The target is a hypothetical protein from Lactobacillales.

Target sequence: MFVIKKDLMKLGFSSWQAMMLVKQAKAKLASQGLTWYESKGLGRVPLETVEEILGVKIDEADLMGEEVVEHA

Starting nanobody, numbered sequentially along the chain: EVQLVESGGGVVQPGGSLRLSCAASGFTLSDYDMYWYRQAAGIERELIASILYTNAKLYVDSVKGRFTISRDNSENTMYLQMNSLRAEDTGLYYCAKDRGRDVGYLFGLPENMGVWGQGTLVTVSS

In silico complex, binder last:
Amino acid sequence: MFVIKKDLMKLGFSSWQAMMLVKQAKAKLASQGLTWYESKGLGRVPLETVEEILGVKIDEADLMGEEVVEHA
Amino acid sequence: EVQLVESGGGVVQPGGSLRLSCAASGFTLSDYDMYWYRQAAGIERELIASILYTNAKLYVDSVKGRFTISRDNSENTMYLQMNSLRAEDTGLYYCAKDRGRDVGYLFGLPENMGVWGQGTLVTVSS
């Protein structure tokens, strides 16, 4: 699954955090030999790479706009 | 005054379950990113789970599928349901409130939290 900055912001990250996560994911993948991630126009990164940077797992349902509604 | 109070810790056998509570006062819990951390003896506090203000839920890999974070906005309380507990889950469990949505903070670093509870002890042993 791939994500862009906007997806991460919808999840709840700040604009700065989302930008840095995408930037860090691109740098990590480029260092692994996927040099097309050096492109400034590429903003789409694998979710797994973002999870590795954060140290947490993200449910795909949260990224697709589905939310668990908590009762008052 | 902003306060967080954890409860629900105790002694449990491996494979058992516990539910931790984090009661918040002085602010509306659902307006902030909230976190659970744990600290084993001799180790730094480690992130376990987070519930973002959007209700998105994040878990470290070691607890995903076993722990469930949630909140009850009418009680202004966050919960951590811990199932299938293991000896390595033993530690002091803290809840924390995000310091604010300031630009430039990395996610999940303990030094970026604005308020901590005093902790509740969980011991998993036979």

Every structure here is modeled, and every binding outcome is a prediction drawn from those models rather than a measurement.

## Design 1: A56Y and G104W

The binder's Ala56, in CDR2, rests against target Leu11 and Asp62, while its Gly104, in CDR3, grazes target Trp16. With both enlarged, predicted binding is essentially unchanged. The tyrosine adds hydrogen bonds to target Asp62 and the Asp59 backbone, and the tryptophan lies against Trp16. Packing shifts elsewhere, which may offset these gains. The starting nanobody remains the current lead.

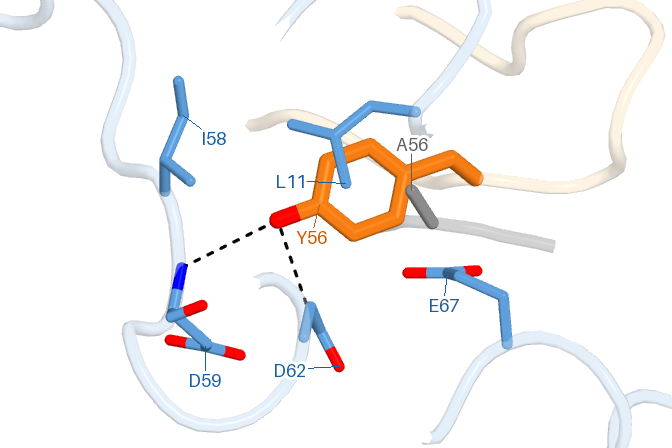
A56Y, with the old side chain gray, the new one orange, and target residues including Leu11, Asp59 and Asp62 blue. In every panel, a dashed line is a polar contact in that particular model; only those that persist from model to model count as bonds in the text.

## Design 2: L58W and F107L

The binder's Leu58 contacts target Val56 and Ile58, and its Phe107 sits against target Phe13, Leu54 and Val56. Predicted affinity decreases sharply when both are replaced. No reliable binding mode emerges, suggesting that this nonpolar patch needs a particular shape as well as hydrophobicity.

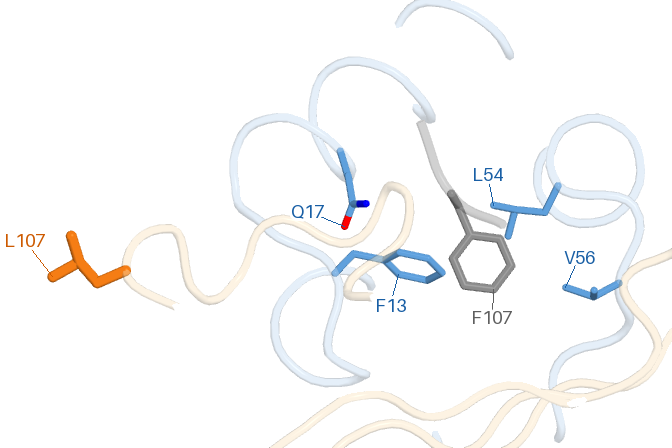
F107L overlaid on the lead's pose, beside target Phe13, Leu54 and Val56.

## Design 3: L58Y and F107S

The same binder residues on that patch now receive hydroxyl-bearing side chains. The pair is computed to be highly unfavorable, and the binder's placement becomes uncertain. Serine probably covers too little of the patch, though the tyrosine may also contribute.

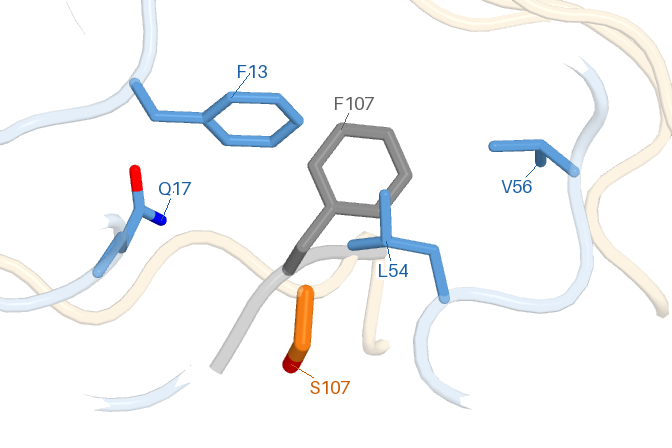
F107S overlaid on the lead's pose, near target Phe13, Leu54 and Val56.

## Design 4: F107E

Only the binder's Phe107 changes, giving up the ring that meets target Phe13, Leu54 and Val56. This alone is predicted to be very harmful, leaving no dependable model of the complex. Glutamate likely loses the ring's packing and puts a charge where nonpolar neighbors cannot stabilize it.

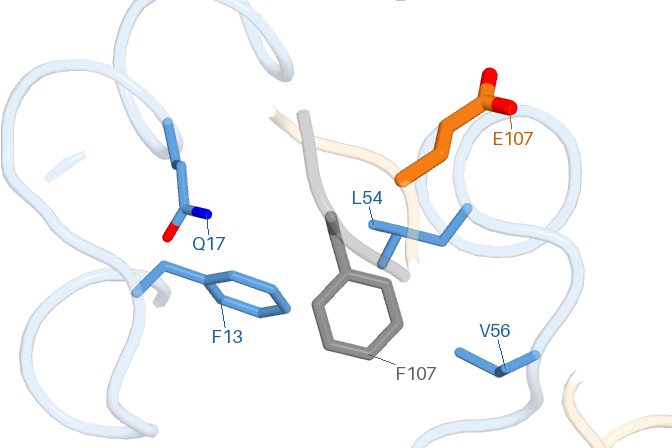
F107E placed on the lead's pose, with target Phe13, Leu54 and Val56.

## Design 5: N55Y

Tyrosine replaces the binder's Asn55, a CDR2 residue with no lasting target contact. Predicted binding is reduced, and the pose is no longer well defined. Lost contacts at this position cannot explain that, but a rigid ring may fit the loop poorly.

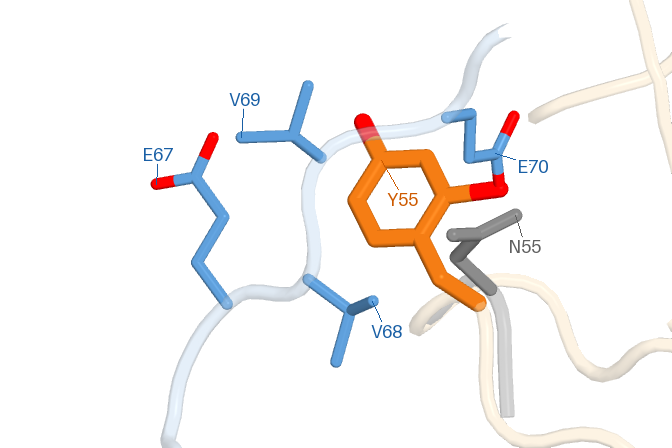
N55Y near target Glu67, Val68, Val69 and Glu70.

## Design 6: N55F and R101F

Phenylalanine replaces both the binder's Asn55 and its Arg101, which hydrogen bonds to the backbone of target Gly12. Predicted affinity decreases greatly, with no trustworthy pose to inspect. A ring at position 55 is again suspect, as is the loss of arginine's hydrogen bond donors.

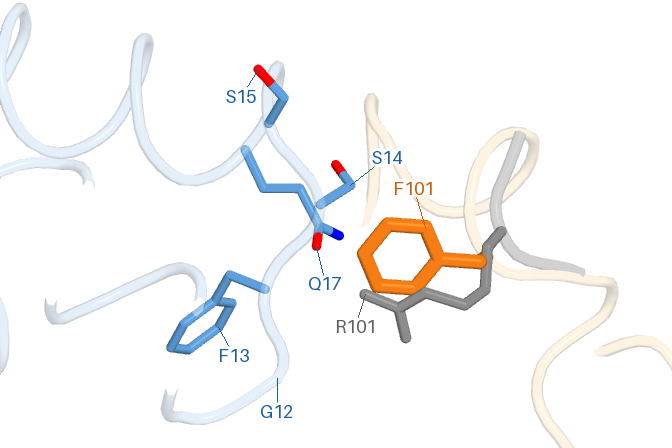
R101F overlaid on the lead's pose, beside target Gly12, Phe13 and Ser14.

## Design 7: N55M

The binder's Asn55, still without a steady partner, becomes methionine. This is predicted to be harmless but no real help, so the lead stays. Met55 only brushes target Asp62, and its flexible chain may be easier to accommodate than a ring.

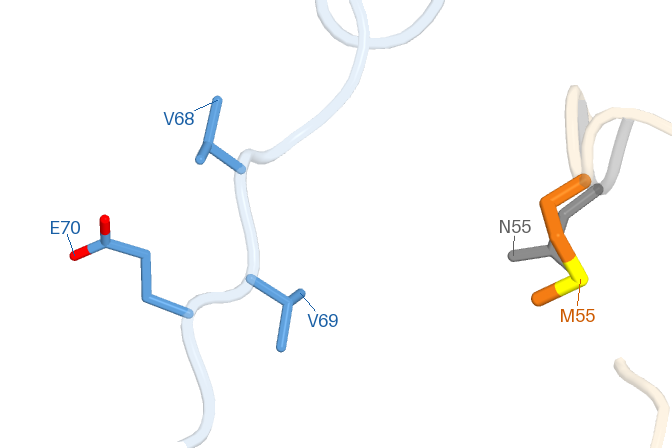
N55M near target Val68, Val69 and Glu70.

## Design 8: L52V and F107W

The binder's Leu52, which touches target Leu11 and Gly12, is shortened, while its Phe107 on the nonpolar patch is enlarged. Predicted binding is greatly reduced, and no clear pose remains. Valine may fall short or tryptophan may crowd the patch; the pair cannot separate these explanations.

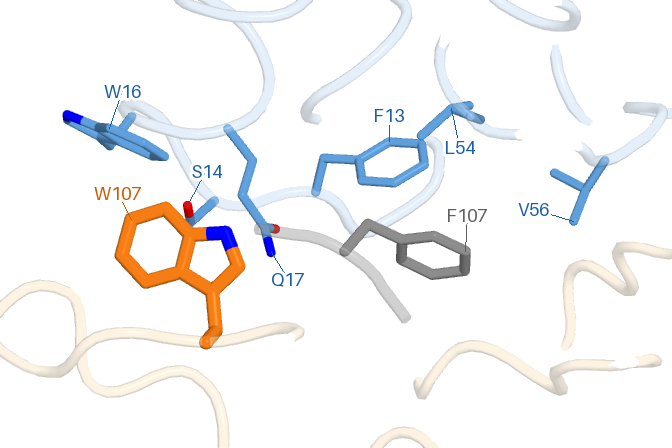
F107W placed on the lead's pose, with target Phe13, Trp16, Leu54 and Val56.

## Design 9: N55G and G104N

The binder's unengaged Asn55 loses its side chain, and its Gly104, at the edge of target Trp16, gains one. Predicted affinity increases, making this the current lead. Asn104 now rests on Trp16, Gly55 skims target Asp62, and binder Leu52 reaches target Phe13. The added packing, an easier CDR2 turn through glycine, or both could be responsible.

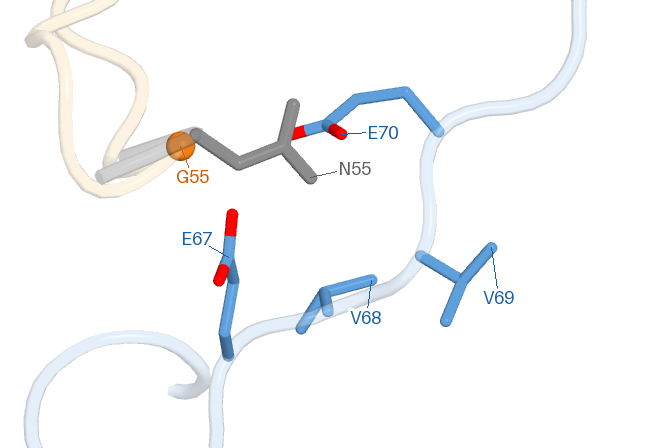
N55G near target Glu67, Val68, Val69 and Glu70.

## Design 10: T54V and Y105V

The lead's Thr54 touches target Leu11 and Gly12 and hydrogen bonds to the Leu11 backbone. Its Tyr105 bonds through the main chain to target Gln17. Valine at both sites is computed to be unfavorable. The packing and the Gln17 bond survive, but the Leu11 bond disappears with threonine's hydroxyl, and binder Lys57 loses its bond to target Asp62. These losses may outweigh a new bond from binder Arg101 to the target's Phe13 backbone, though removing the tyrosine ring could also matter.

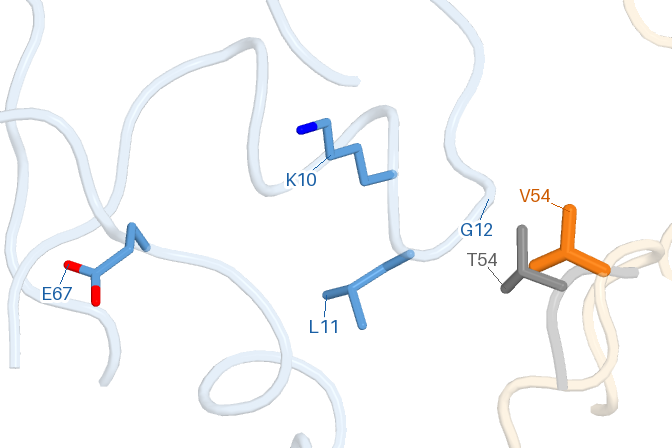
T54V beside target Lys10, Leu11 and Gly12.

## Design 11: N104P

Proline replaces the binder's Asn104, which lies against target Trp16. Predicted affinity holds about level, and the lead keeps asparagine. Pro104 makes the same contact, so this packing apparently does not need an amide.

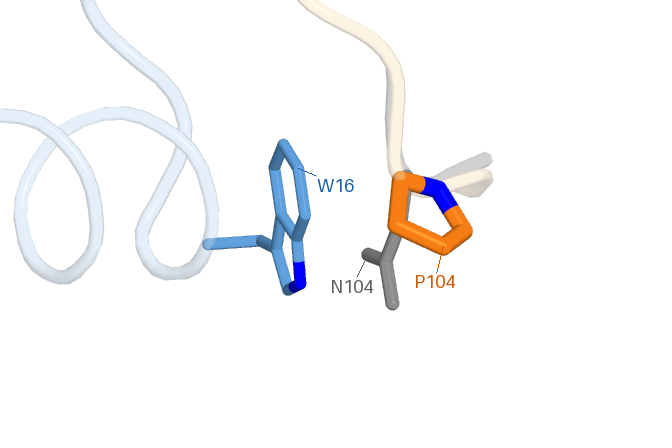
N104P beside target Trp16.

## Design 12: L58I and F107K

The binder's Leu58 and Phe107 together cover target Phe13, Leu54, Val56 and Ile58. Exchanging them for isoleucine and lysine is predicted to be severely harmful, and the complex cannot be modeled reliably. A positive charge probably suits the patch as poorly as glutamate does, although isoleucine may share the cost.

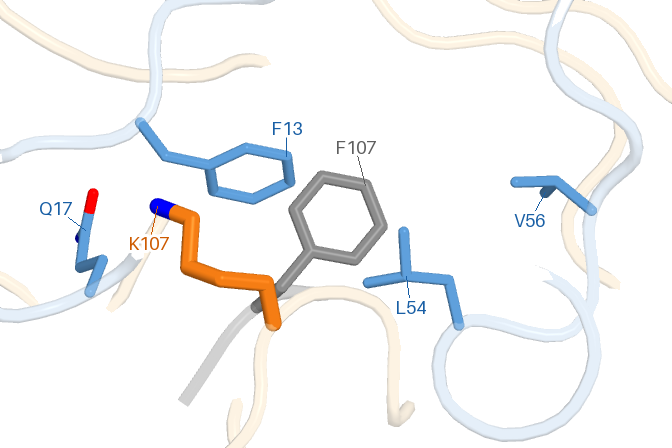
F107K with target Phe13, Leu54 and Val56.

## Design 13: G55N and L58G

The binder's Gly55, lightly touching target Asp62, reverts to asparagine, and its Leu58 loses the side chain that meets target Val56 and Ile58. A steep decrease in predicted affinity follows, with no settled pose. Glycine likely leaves a gap and loosens the strand, while the reversion may undo part of design 9's gain.

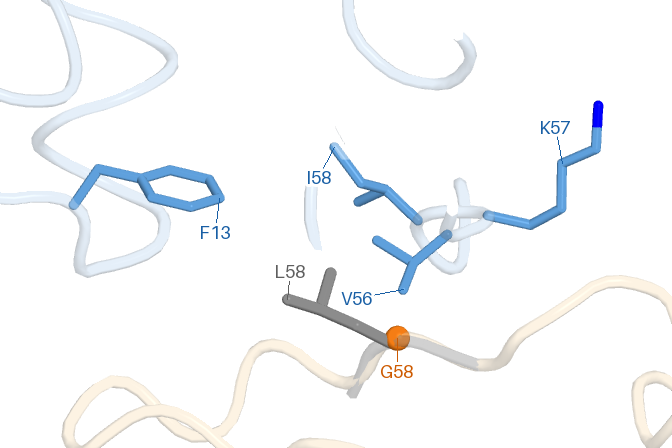
L58G overlaid on the lead's pose, near target Phe13, Val56 and Ile58.

## Design 14: G55M and Y59L

The binder's Gly55, beside target Asp62, changes along with its Tyr59, which pairs backbone to backbone with target Lys57. The combination is computed to be strongly unfavorable and yields no credible pose. Methionine is tolerated in design 7, which casts suspicion on Leu59, but here it displaces a possibly useful glycine.

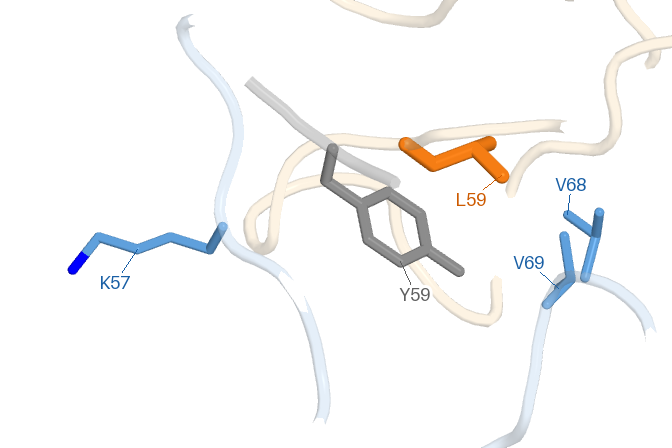
Y59L with target Lys57, Val68 and Val69.

## Design 15: T54R and K57R

The binder's Thr54 sits on target Leu11 and Gly12, and the backbone of its Lys57 bonds to target Asp59 and Asp62. Arginine at both positions is predicted to be helpful, and this becomes the current lead. Arg57 keeps the backbone bonds and adds salt bridges to both aspartates. Arg54 gives up threonine's hydrogen bond but extends its packing to target Lys10. The broad, charged tip of Arg57 plausibly suits the acidic pair, though neither change is tested alone.

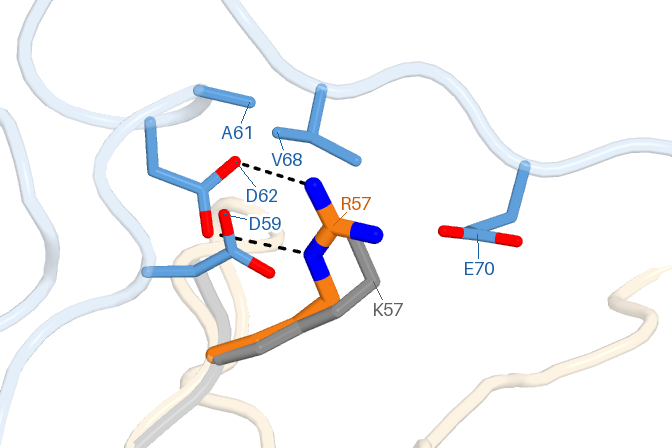
K57R beside target Asp59, Ala61 and Asp62.

## Design 16: Y59Q

Glutamine replaces the binder's Tyr59, the backbone partner of target Lys57. Predicted binding is reduced. That hydrogen bond persists, so the contacts do not explain the result; perhaps the ring helps support the strand.

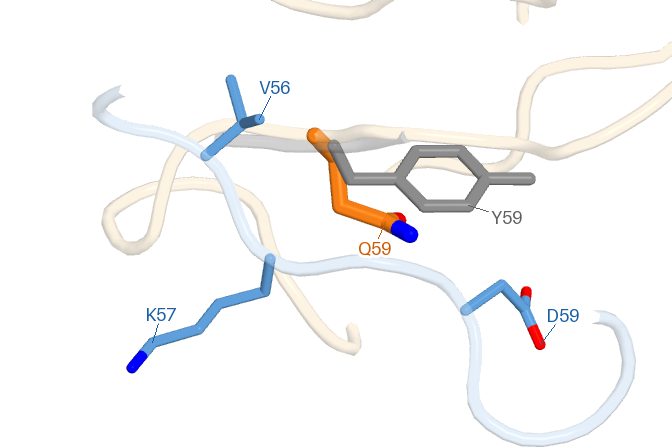
Y59Q with target Val56, Lys57 and Asp59.

## Design 17: L106P

The binder's Leu106 leans on target Trp16. With proline there, predicted binding is improved, and the design takes over as the current lead. Pro106 retains the contact, while binder Val103 gains a backbone hydrogen bond to target Ser14 and packing against target Gln17. Binder Arg101 loses its bond to target Gly12. Proline's restricted backbone may hold CDR3 in a better-fitting shape.

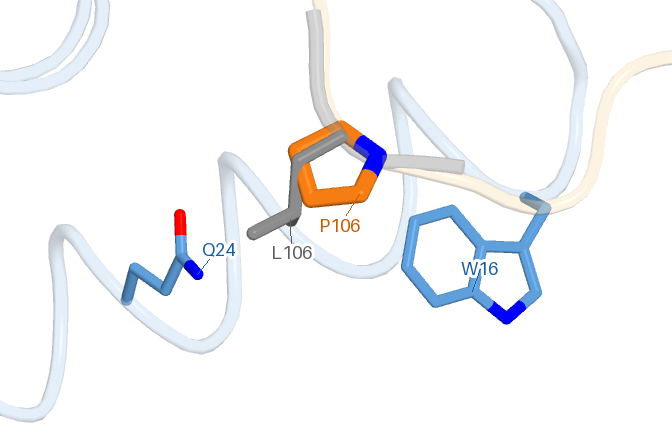
L106P with target Trp16 and Gln24.

## Design 18: L58I and N104R

The binder's Leu58 meets target Val56 and Ile58, and its Asn104 meets target Trp16. After both changes, predicted affinity decreases sharply. Those contacts remain, and the new isoleucine even reaches target Phe13, but binder Phe107 loses touch with target Val56. Isoleucine's branching near the backbone may disturb the shared patch, although a cost from arginine cannot be excluded.

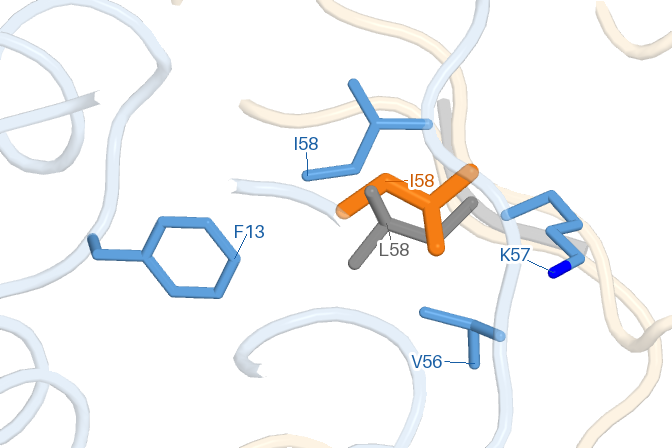
L58I beside target Phe13, Val56 and Ile58.

## Design 19: R57K and F107H

The binder's Arg57 bridges target Asp59 and Asp62, while its Phe107 covers target Phe13, Leu54 and Val56. Although the replacements resemble the originals, they are computed to be very unfavorable together. Lysine loses the salt bridge to Asp59, the smaller and more polar histidine loses Phe13, and nearby CDR3 contacts rearrange. Either change could account for much of the decline.

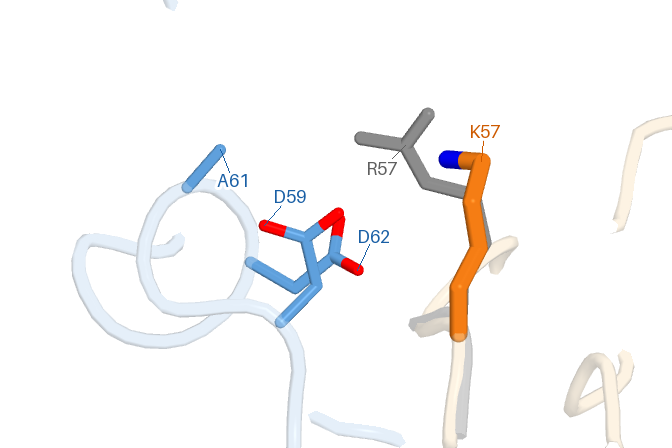
R57K beside target Asp59, Ala61 and Asp62.

## What the target wants

Design 17 is the best overall. It carries T54R, N55G, K57R, G104N and L106P, and its predicted binding is greatly improved over the start, with a confidently modeled interface.

Final sequence: EVQLVESGGGVVQPGGSLRLSCAASGFTLSDYDMYWYRQAAGIERELIASILYRGARLYVDSVKGRFTISRDNSENTMYLQMNSLRAEDTGLYYCAKDRGRDVNYPFGLPENMGVWGQGTLVTVSS

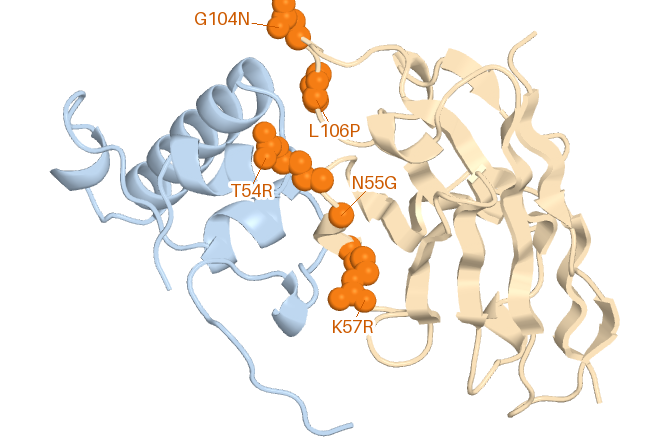
The final complex, with the target pale blue, the binder pale orange and side chains that differ from the start as orange spheres.

The predictions favor binder Phe107 and Leu58 on the target's nonpolar patch of Phe13, Leu54, Val56 and Ile58. Every design that alters either fares far worse, even with similar side chains, although only F107E is tested alone.

In CDR2, the models favor backbone pairing with target Lys57 and Asp59, tyrosine at binder position 59, and Arg57 facing the target's Asp59 and Asp62, accompanied by Arg54 along target Lys10 to Gly12. In CDR3, they favor Pro106 and a compact asparagine or proline at 104 against target Trp16. Binder position 55 is glycine in the best design and appears ill suited to aromatic rings.

The predictions argue against putting charge on the nonpolar patch, reshaping the side chains that cover it, or replacing binder Tyr59. Extra contacts alone do not ensure higher predicted affinity, especially when existing packing is disturbed.